The target is stringent starvation protein B from Alphaproteobacteria. Its binding site is a stretch of β-strands bordered by loops and a helix, and the binder is a 70-residue minibinder that meets it with two helices.

Target sequence: MKYNQWVEEGKIGVVRNALKSIIGEESSDSLCLYITFRTQDRDVQILPFLKAQYPQEMTISLSSDEFWNLTVTEDHFSVELSFDTQRQRIKVPFRSLVNFIDPIAEFALQFEKLEEELPQNENVIFINKFRSPSEG

Starting binder sequence: SNKEAFYRYGMKVYEKLLRIIEKLEKQLAALQAAYTPGDEELGAAIARPKFVLSFLYNFADTLGRQLAAM

Backbone model:
């Protein structure tokens, strides 16, 4: 049973639904989301300069009138952000997420990176004692 | 330059983050001032902003260090 993986997939479902719900609400003054993702993950599409500047993690804000053309699929979202006078489109896979924070709703999710931490023997040792098995 | 444009974007995110932290801290302080031991309803109401603030403090610290290094 892969409960840890299924919990992380459930968290992705929450973020997908939250992002879908704000398509068309880009001007709402009650909108403020902070999303942190790992910049070096394979399918992350941001300017190479940004990967160099933020070599581990980058955080974006989806706030009123600061983003455009949000699109959401099963495995990623894409959005345009304004950097000074230039709009740049980014693509962020849900698998690359580290944090999702909605301070207005008083809600936060933290994601665990699953793929690079799975030598099976060590994970079995920790499941009962040091890792919550799914309740994060 | 691109570096300056992204710096200004990051500063905008950071400044808004600090205002939200301040708002939540005020809300939390008001709840804590009203709390008496055994008030389960108010204790639950305190836990949520406290949990969110722990994430926001870490994020503000990280973002602030990144901006200072630019």
């Amino acid at each position: 049973m892969k409960y840890n993986q299924w919990v992380e997939e459930g968290k992705i479902g929450v973020v997908r639904n939250a992002l879908k719900s704000i398509i068309g609400e880009e001007s709402s003054d009650s909108l403020c989301l902070y999303i942190t993702f790992r910049t070096q993950d394979r399918d992350v599409q941001i300017l190479p300069f940004l990967k160099a500047q933020y070599p581990q993690e980058m955080t974006i804000s989806l706030s009123s009138d600061e983003f455009w053309n949000l699109t959401v699929t099963e495995d990623h979202f894409s959005v345009e952000l304004s950097f000074d006078t230039q709009r740049q489109r980014i693509k962020v896979p849900f698998r690359s997420l580290v944090n999702f924070i909605d301070p207005i709703a008083e809600f936060a999710l933290q994601f665990e990176k699953l793929e690079e931490e799975l030598p099976q023997n060590e994970n079995v040792i920790f499941i009962n004692k040091f890792r919550s098995p799914s309740e994060g | 330059s691109n570096k300056e444009a992204f710096y200004r974007y990051g500063m905008k995110v950071y400044e808004k983050l600090l205002r939200i932290i301040e708002k939540l801290e005020k809300q939390l302080a008001a709840l804590q001032a009203a709390y008496t031991p055994g008030d389960e309803e108010l204790g639950a109401a305190i836990a949520r902003p406290k949990f969110v603030l722990s994430f926001l403090y870490n994020f503000a610290d990280t973002l602030g260090r990144q901006l200072a290094a630019m």

The target's strands present Tyr34, Thr59, Ser61 and Ile101. Toward one end of the site lie Phe49, Tyr54 and Phe83, and toward the other, Pro103 and Glu106. All structures and outcomes here come from computational prediction, and none is measured in an assay. Each mutant is made from the best design so far, the incumbent, and compared with it.

## Mutant 1: K3I/Q27Y/F55L

With K3I/Q27Y/F55L, predicted affinity is about the same. On binder helix 1, Ile3 touches target Phe49 as the lysine does, and Tyr27, like the glutamine, only grazes target Glu106. On helix 2, replacing Phe55 with the smaller leucine preserves contact with target Ile101 and Gln110 but gives up Ala108. The starting design remains the incumbent.

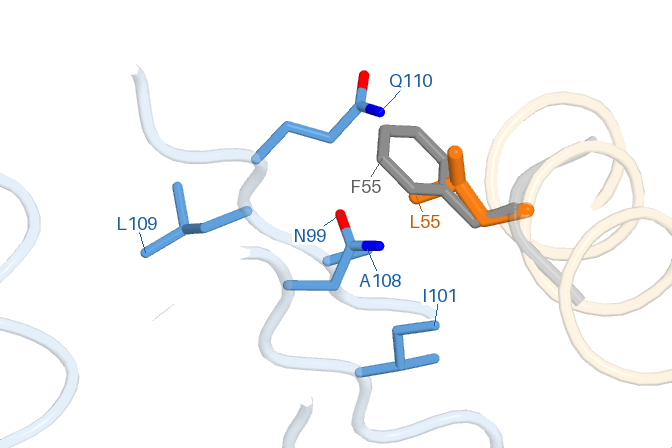
F55L near target Ile101, Ala108 and Gln110, with the old side chain in gray, the new one in orange and target residues in blue. These views use one predicted model apiece and draw its polar contacts as dashes; the discussion ignores those that don't recur across predictions.

## Mutant 2: F6L

F6L leaves predicted affinity essentially unchanged. Phe6, early in binder helix 1, rests against a hydrophobic patch of target Leu47, Phe49, Leu50 and Phe83. Leucine loses Leu47, keeps the rest and adds Gln53 and Tyr54, which suggests that the patch does not require an aromatic partner here. The change is not kept.

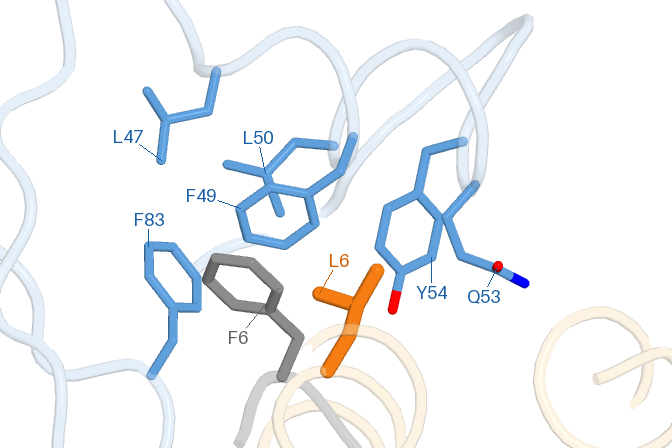
F6L among target Leu47, Phe49, Leu50, Gln53, Tyr54 and Phe83.

## Mutant 3: R48K

Predicted affinity holds steady with R48K. Arginine and lysine both offer a long, positively charged side chain, and either one reaches from binder helix 2 to the acidic target Glu106. Nearby, binder Pro49 loses its contact with that glutamate at no evident cost. The incumbent keeps Arg48.

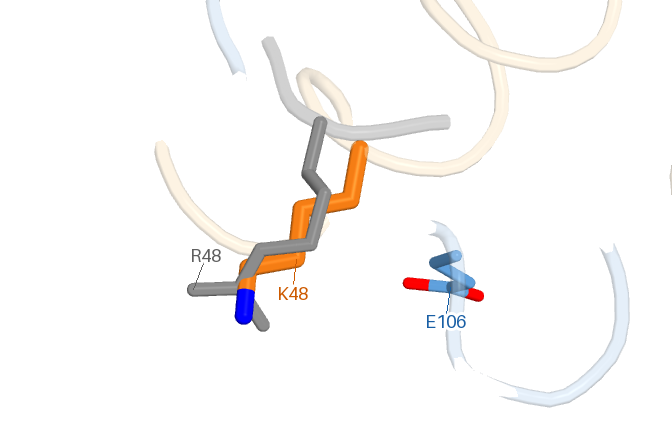
R48K beside target Glu106.

## Mutant 4: N2H

N2H makes no appreciable difference to predicted affinity. Asn2, at the start of binder helix 1, only brushes target Phe49 and Gln86, whereas histidine settles against Phe49. This added contact at the rim seems to be worth little, and the change is set aside.

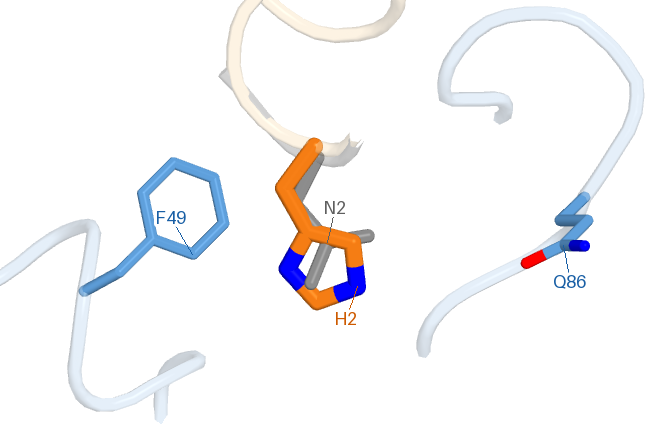
N2H near target Phe49 and Gln86.

## Mutant 5: I20K

Predicted affinity decreases with I20K. In the incumbent, Ile20 of helix 1 nestles among target Cys32, Tyr34 and Pro103. The mutant cannot be placed reliably on the target, so its contacts are unknown. A plausible reading is that these largely nonpolar neighbors give lysine's charge too little compensation for leaving water.

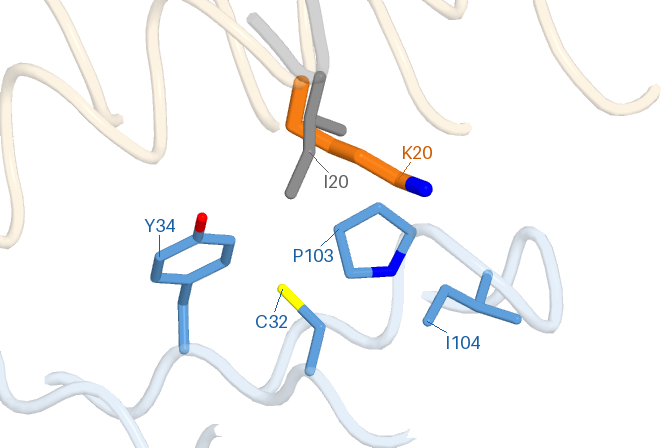
I20K with target Cys32, Tyr34, Pro103 and Ile104.

## Mutant 6: F6M/Y9L/R48K

The combination F6M/Y9L/R48K decreases predicted affinity, and no trustworthy bound arrangement emerges. In the incumbent, Phe6 occupies the hydrophobic patch, while Tyr9 lies against target Phe83 and hydrogen bonds to the backbone of target Ser61. A leucine side chain cannot make that bond. Since R48K alone is neutral, suspicion falls on the helix 1 changes, but this mutant cannot separate them.

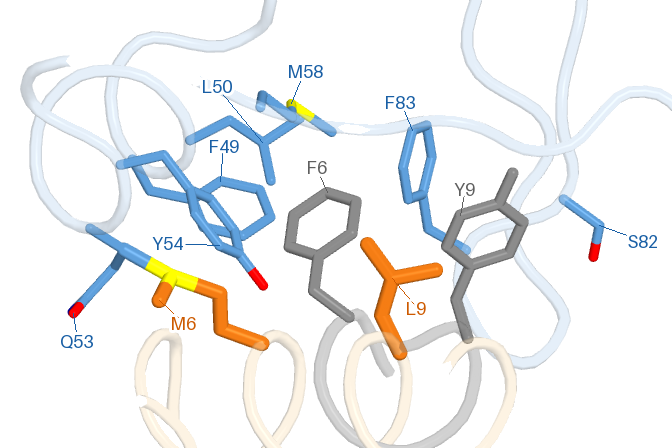
F6M and Y9L near target Phe49, Leu50, Tyr54, Met58 and Phe83.

## Mutant 7: I20H

I20H increases predicted affinity, and this mutant becomes the incumbent. Histidine retains isoleucine's contacts with target Cys32, Tyr34 and Pro103 and adds a hydrogen bond to Tyr34. Its ring, often uncharged, may suit the spot because it can both pack and pair with a tyrosine hydroxyl. Elsewhere, binder Lys16 gains a hydrogen bond to target Ser61, and binder Leu24 meets target Glu106 as Pro49 slips away, so the benefit may be shared.

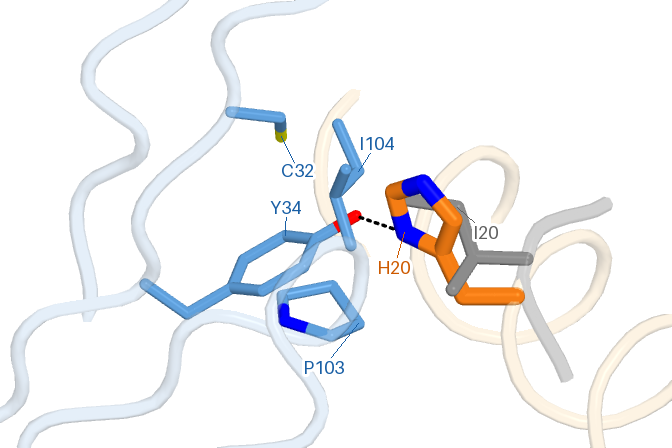
I20H with target Cys32, Tyr34, Pro103 and Ile104.

## Mutant 8: P49T

With P49T, predicted affinity stays level. Pro49 in binder helix 2 now hardly reaches target Glu106, while threonine's hydroxyl can hydrogen bond to it. The bond forms, but binder Leu24 loses contact with the same glutamate, perhaps offsetting it. The incumbent stands.

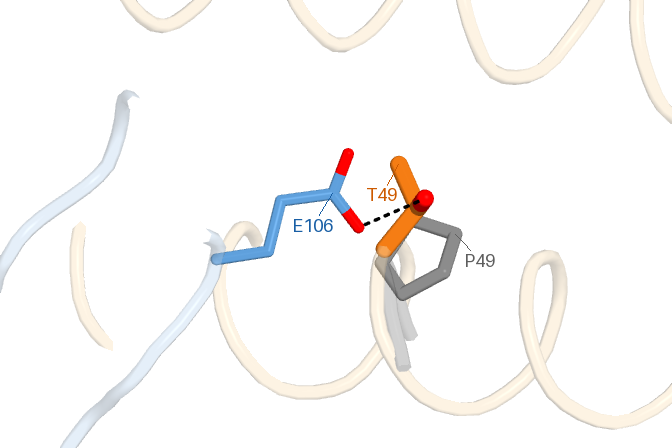
P49T beside target Glu106.

## Mutant 9: Y9H

Y9H brings a decrease in predicted affinity. Histidine still touches target Phe83 but lacks tyrosine's hydrogen bond to the Ser61 backbone, probably because it is too short. The bonds from binder Lys16 to target Ser61 and from binder Gln66 to the target Glu57 backbone also disappear. Tyr9 may therefore help to seat the whole binder, and it stays.

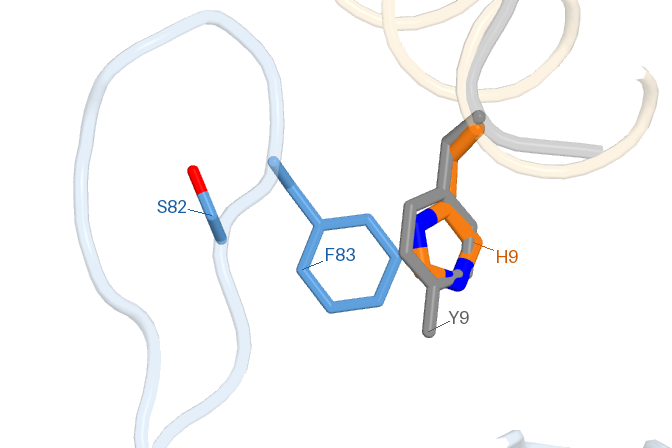
Y9H near target Ser82 and Phe83, with the old binder laid onto the new pose.

## Mutant 10: R8L/F51Y/F55S

Predicted affinity is little changed by R8L/F51Y/F55S. Replacing binder Arg8 removes a salt bridge to target Asp84, and leucine finds no lasting partner. On helix 2, Tyr51 touches target Ala108 as phenylalanine does, while the small Ser55 keeps target Ile101 but loses Ala108 and Gln110. Neither the salt bridge nor the ring at 55 appears essential, although the changes could mask one another. None is carried forward.

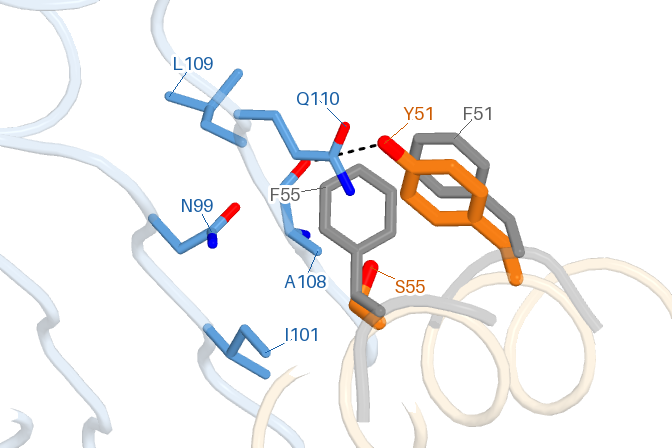
F55S and F51Y near target Ile101, Ala108 and Gln110.

## Mutant 11: H20L

H20L decreases predicted affinity, so His20 is retained. Leucine touches only target Pro103, giving up both the packing against Cys32 and Tyr34 and the hydrogen bond to Tyr34. Taken with isoleucine and lysine, this suggests that binder position 20 rewards a particular shape and polarity more than hydrophobicity alone.

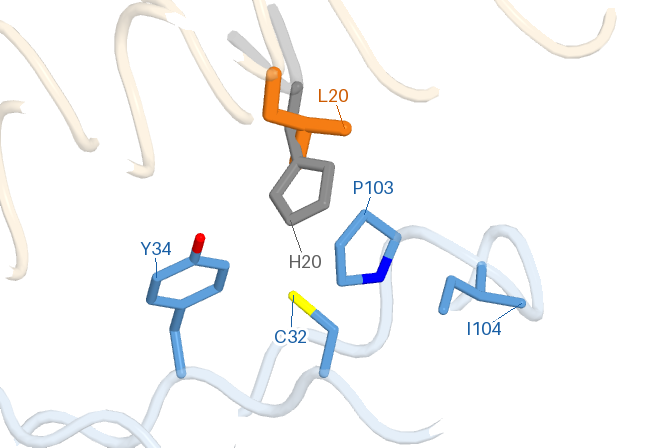
H20L with target Cys32, Tyr34, Pro103 and Ile104.

## Mutant 12: Y9I

With Y9I, predicted affinity decreases sharply. The binder's placement is too uncertain for contacts to be read. Short, β-branched isoleucine has neither a ring to lay against target Phe83 nor a hydroxyl to reach the Ser61 backbone. Losing both features may explain why it fares worse than histidine, which keeps a ring.

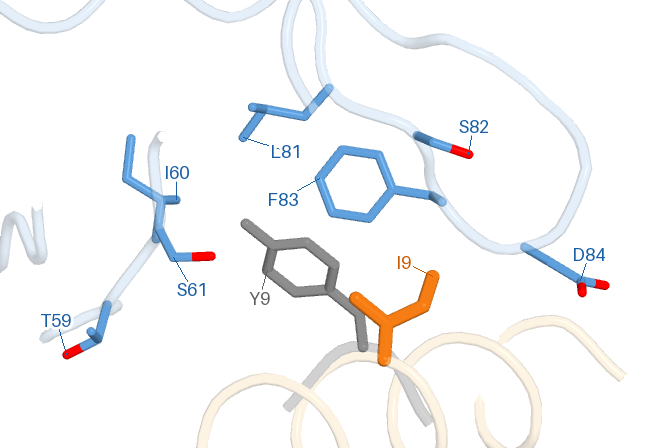
Y9I near target Ile60, Ser61, Leu81 and Phe83.

## Mutant 13: V13N

V13N leaves predicted affinity about where it is. Val13 of binder helix 1 rests on target Tyr34 and Ser61; Asn13 instead hydrogen bonds to Ser61 and, through its own backbone, to Tyr34. Meanwhile binder His20 loses its bond and packing with Tyr34 and picks up target Ile104. The new interactions seem merely to replace the old, and Val13 stays.

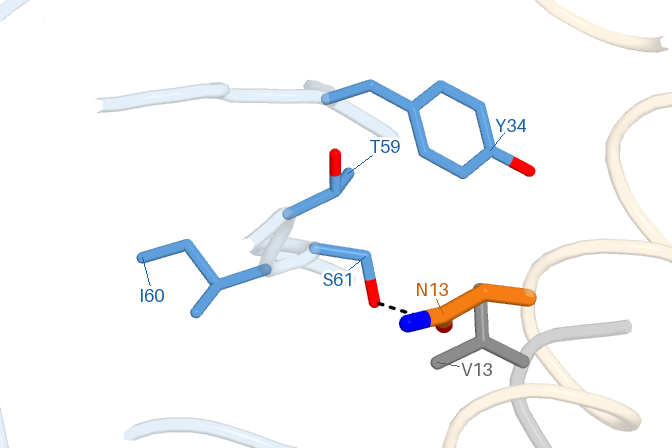
V13N near target Tyr34, Thr59, Ile60 and Ser61.

## Mutant 14: F59L

Predicted affinity increases greatly with F59L, giving a new incumbent. Phe59 in binder helix 2 lies over target Tyr34, Thr59 and Ile101, and leucine keeps Tyr34 and Thr59. Elsewhere, binder Lys16 gains packing against target Tyr34, and binder Pro49 returns to target Glu106. These modest shifts do not explain so large an effect. Possibly the smaller side chain lets the helices sit more comfortably on the strands.

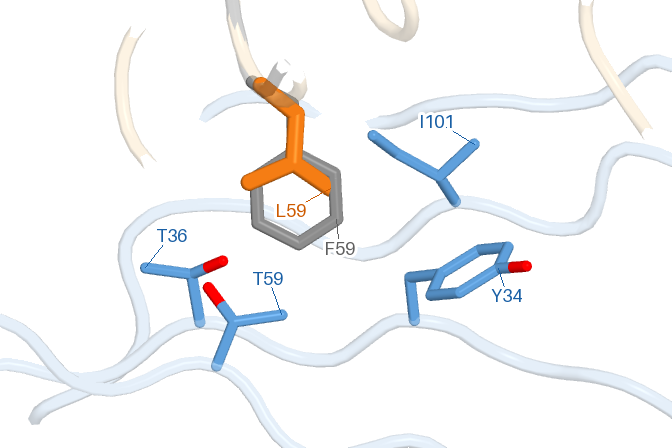
F59L near target Tyr34, Thr36, Thr59 and Ile101.

## Mutant 15: F6A/L17V/P49T

F6A/L17V/P49T increases predicted affinity, and all three changes pass into the incumbent. Binder Ala6 gives up target Leu47, Leu50 and Phe83, keeps Phe49 and adds Gln53. The backbones of binder Ala6 and Gly10 now hydrogen bond to target Tyr54, as though removing the ring lets that tyrosine approach.

Binder Val17 preserves leucine's packing and backbone hydrogen bond with target Tyr34. Binder Thr49 bonds to target Glu106 through both side chain and backbone, while Arg48 loses a salt bridge to it. Proline lacks the amide hydrogen for such a backbone bond, yet P49T alone is neutral in an earlier incumbent. No single change can take the credit.

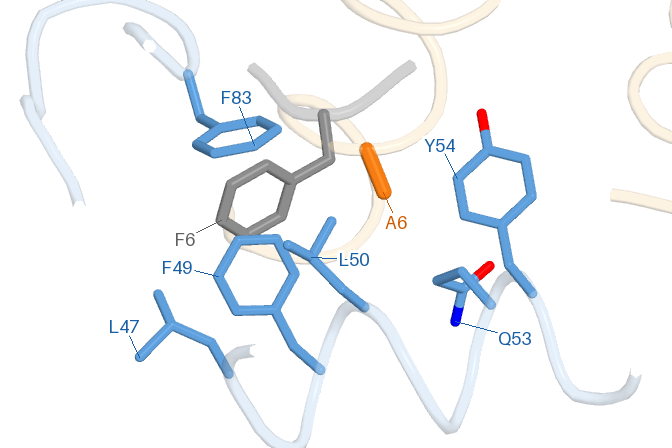
F6A among target Leu47, Phe49, Leu50, Gln53, Tyr54 and Phe83.

## Mutant 16: L67M

L67M has no clear effect on predicted affinity. Leu67, near the end of binder helix 2, scarcely meets target Tyr54, and the longer methionine reaches far enough to lie against it. As with N2H, an extra peripheral contact appears to add little, and the change is not adopted.

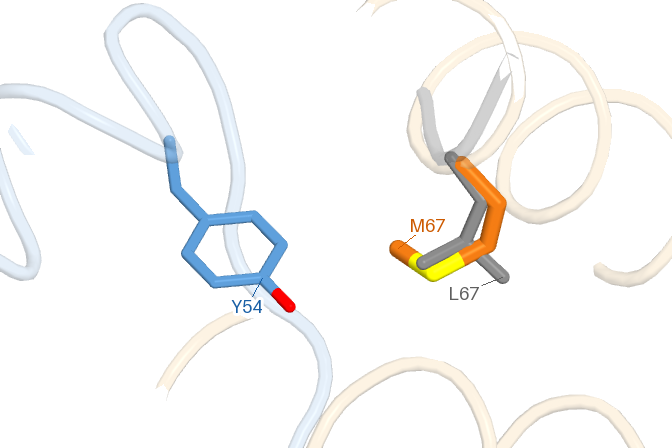
L67M beside target Tyr54.

## What the target wants

The best design overall is mutant 15, which carries F6A/L17V/I20H/P49T/F59L relative to the start. Its predicted affinity is far higher, and its interface is modelled with confidence.

Final binder sequence: SNKEAAYRYGMKVYEKVLRHIEKLEKQLAALQAAYTPGDEELGAAIARTKFVLSFLYNLADTLGRQLAAM

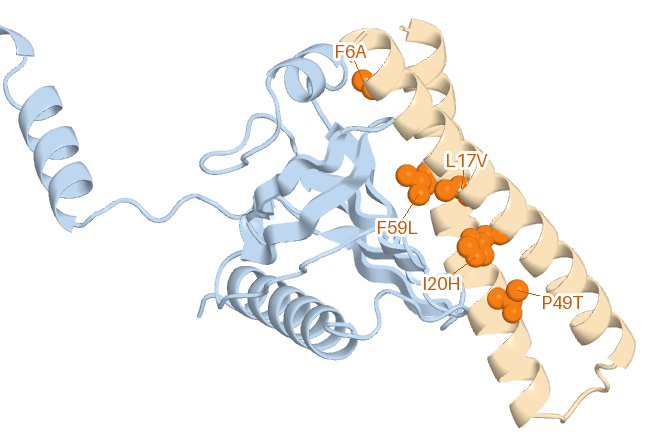
The whole final complex, with the target in pale blue, the binder in pale orange and the side chains that differ from the start as orange spheres.

On binder helix 1, the predictions favor rings that both pack and hydrogen bond: tyrosine at 9, spanning target Phe83 and the Ser61 backbone, and histidine at 20, among target Cys32, Tyr34 and Pro103. On helix 2, they strongly favor leucine over phenylalanine at 59. Binder Val13, Lys16, Val17 and Leu56 join His20 and Leu59 around target Tyr34, the apparent hub of the site. A small alanine at 6, valine at 17 and a hydrogen-bonding threonine at 49 are favored as a set.

The predictions argue against shortening or removing the aromatic side chain of binder Tyr9, and against lysine or leucine at 20. They are largely indifferent to the changes tried at binder positions 2, 3, 8, 27, 48, 51, 55 and 67. For this target, a close fit around Tyr34 and Ser61 appears to count for more than extra contacts at the rim.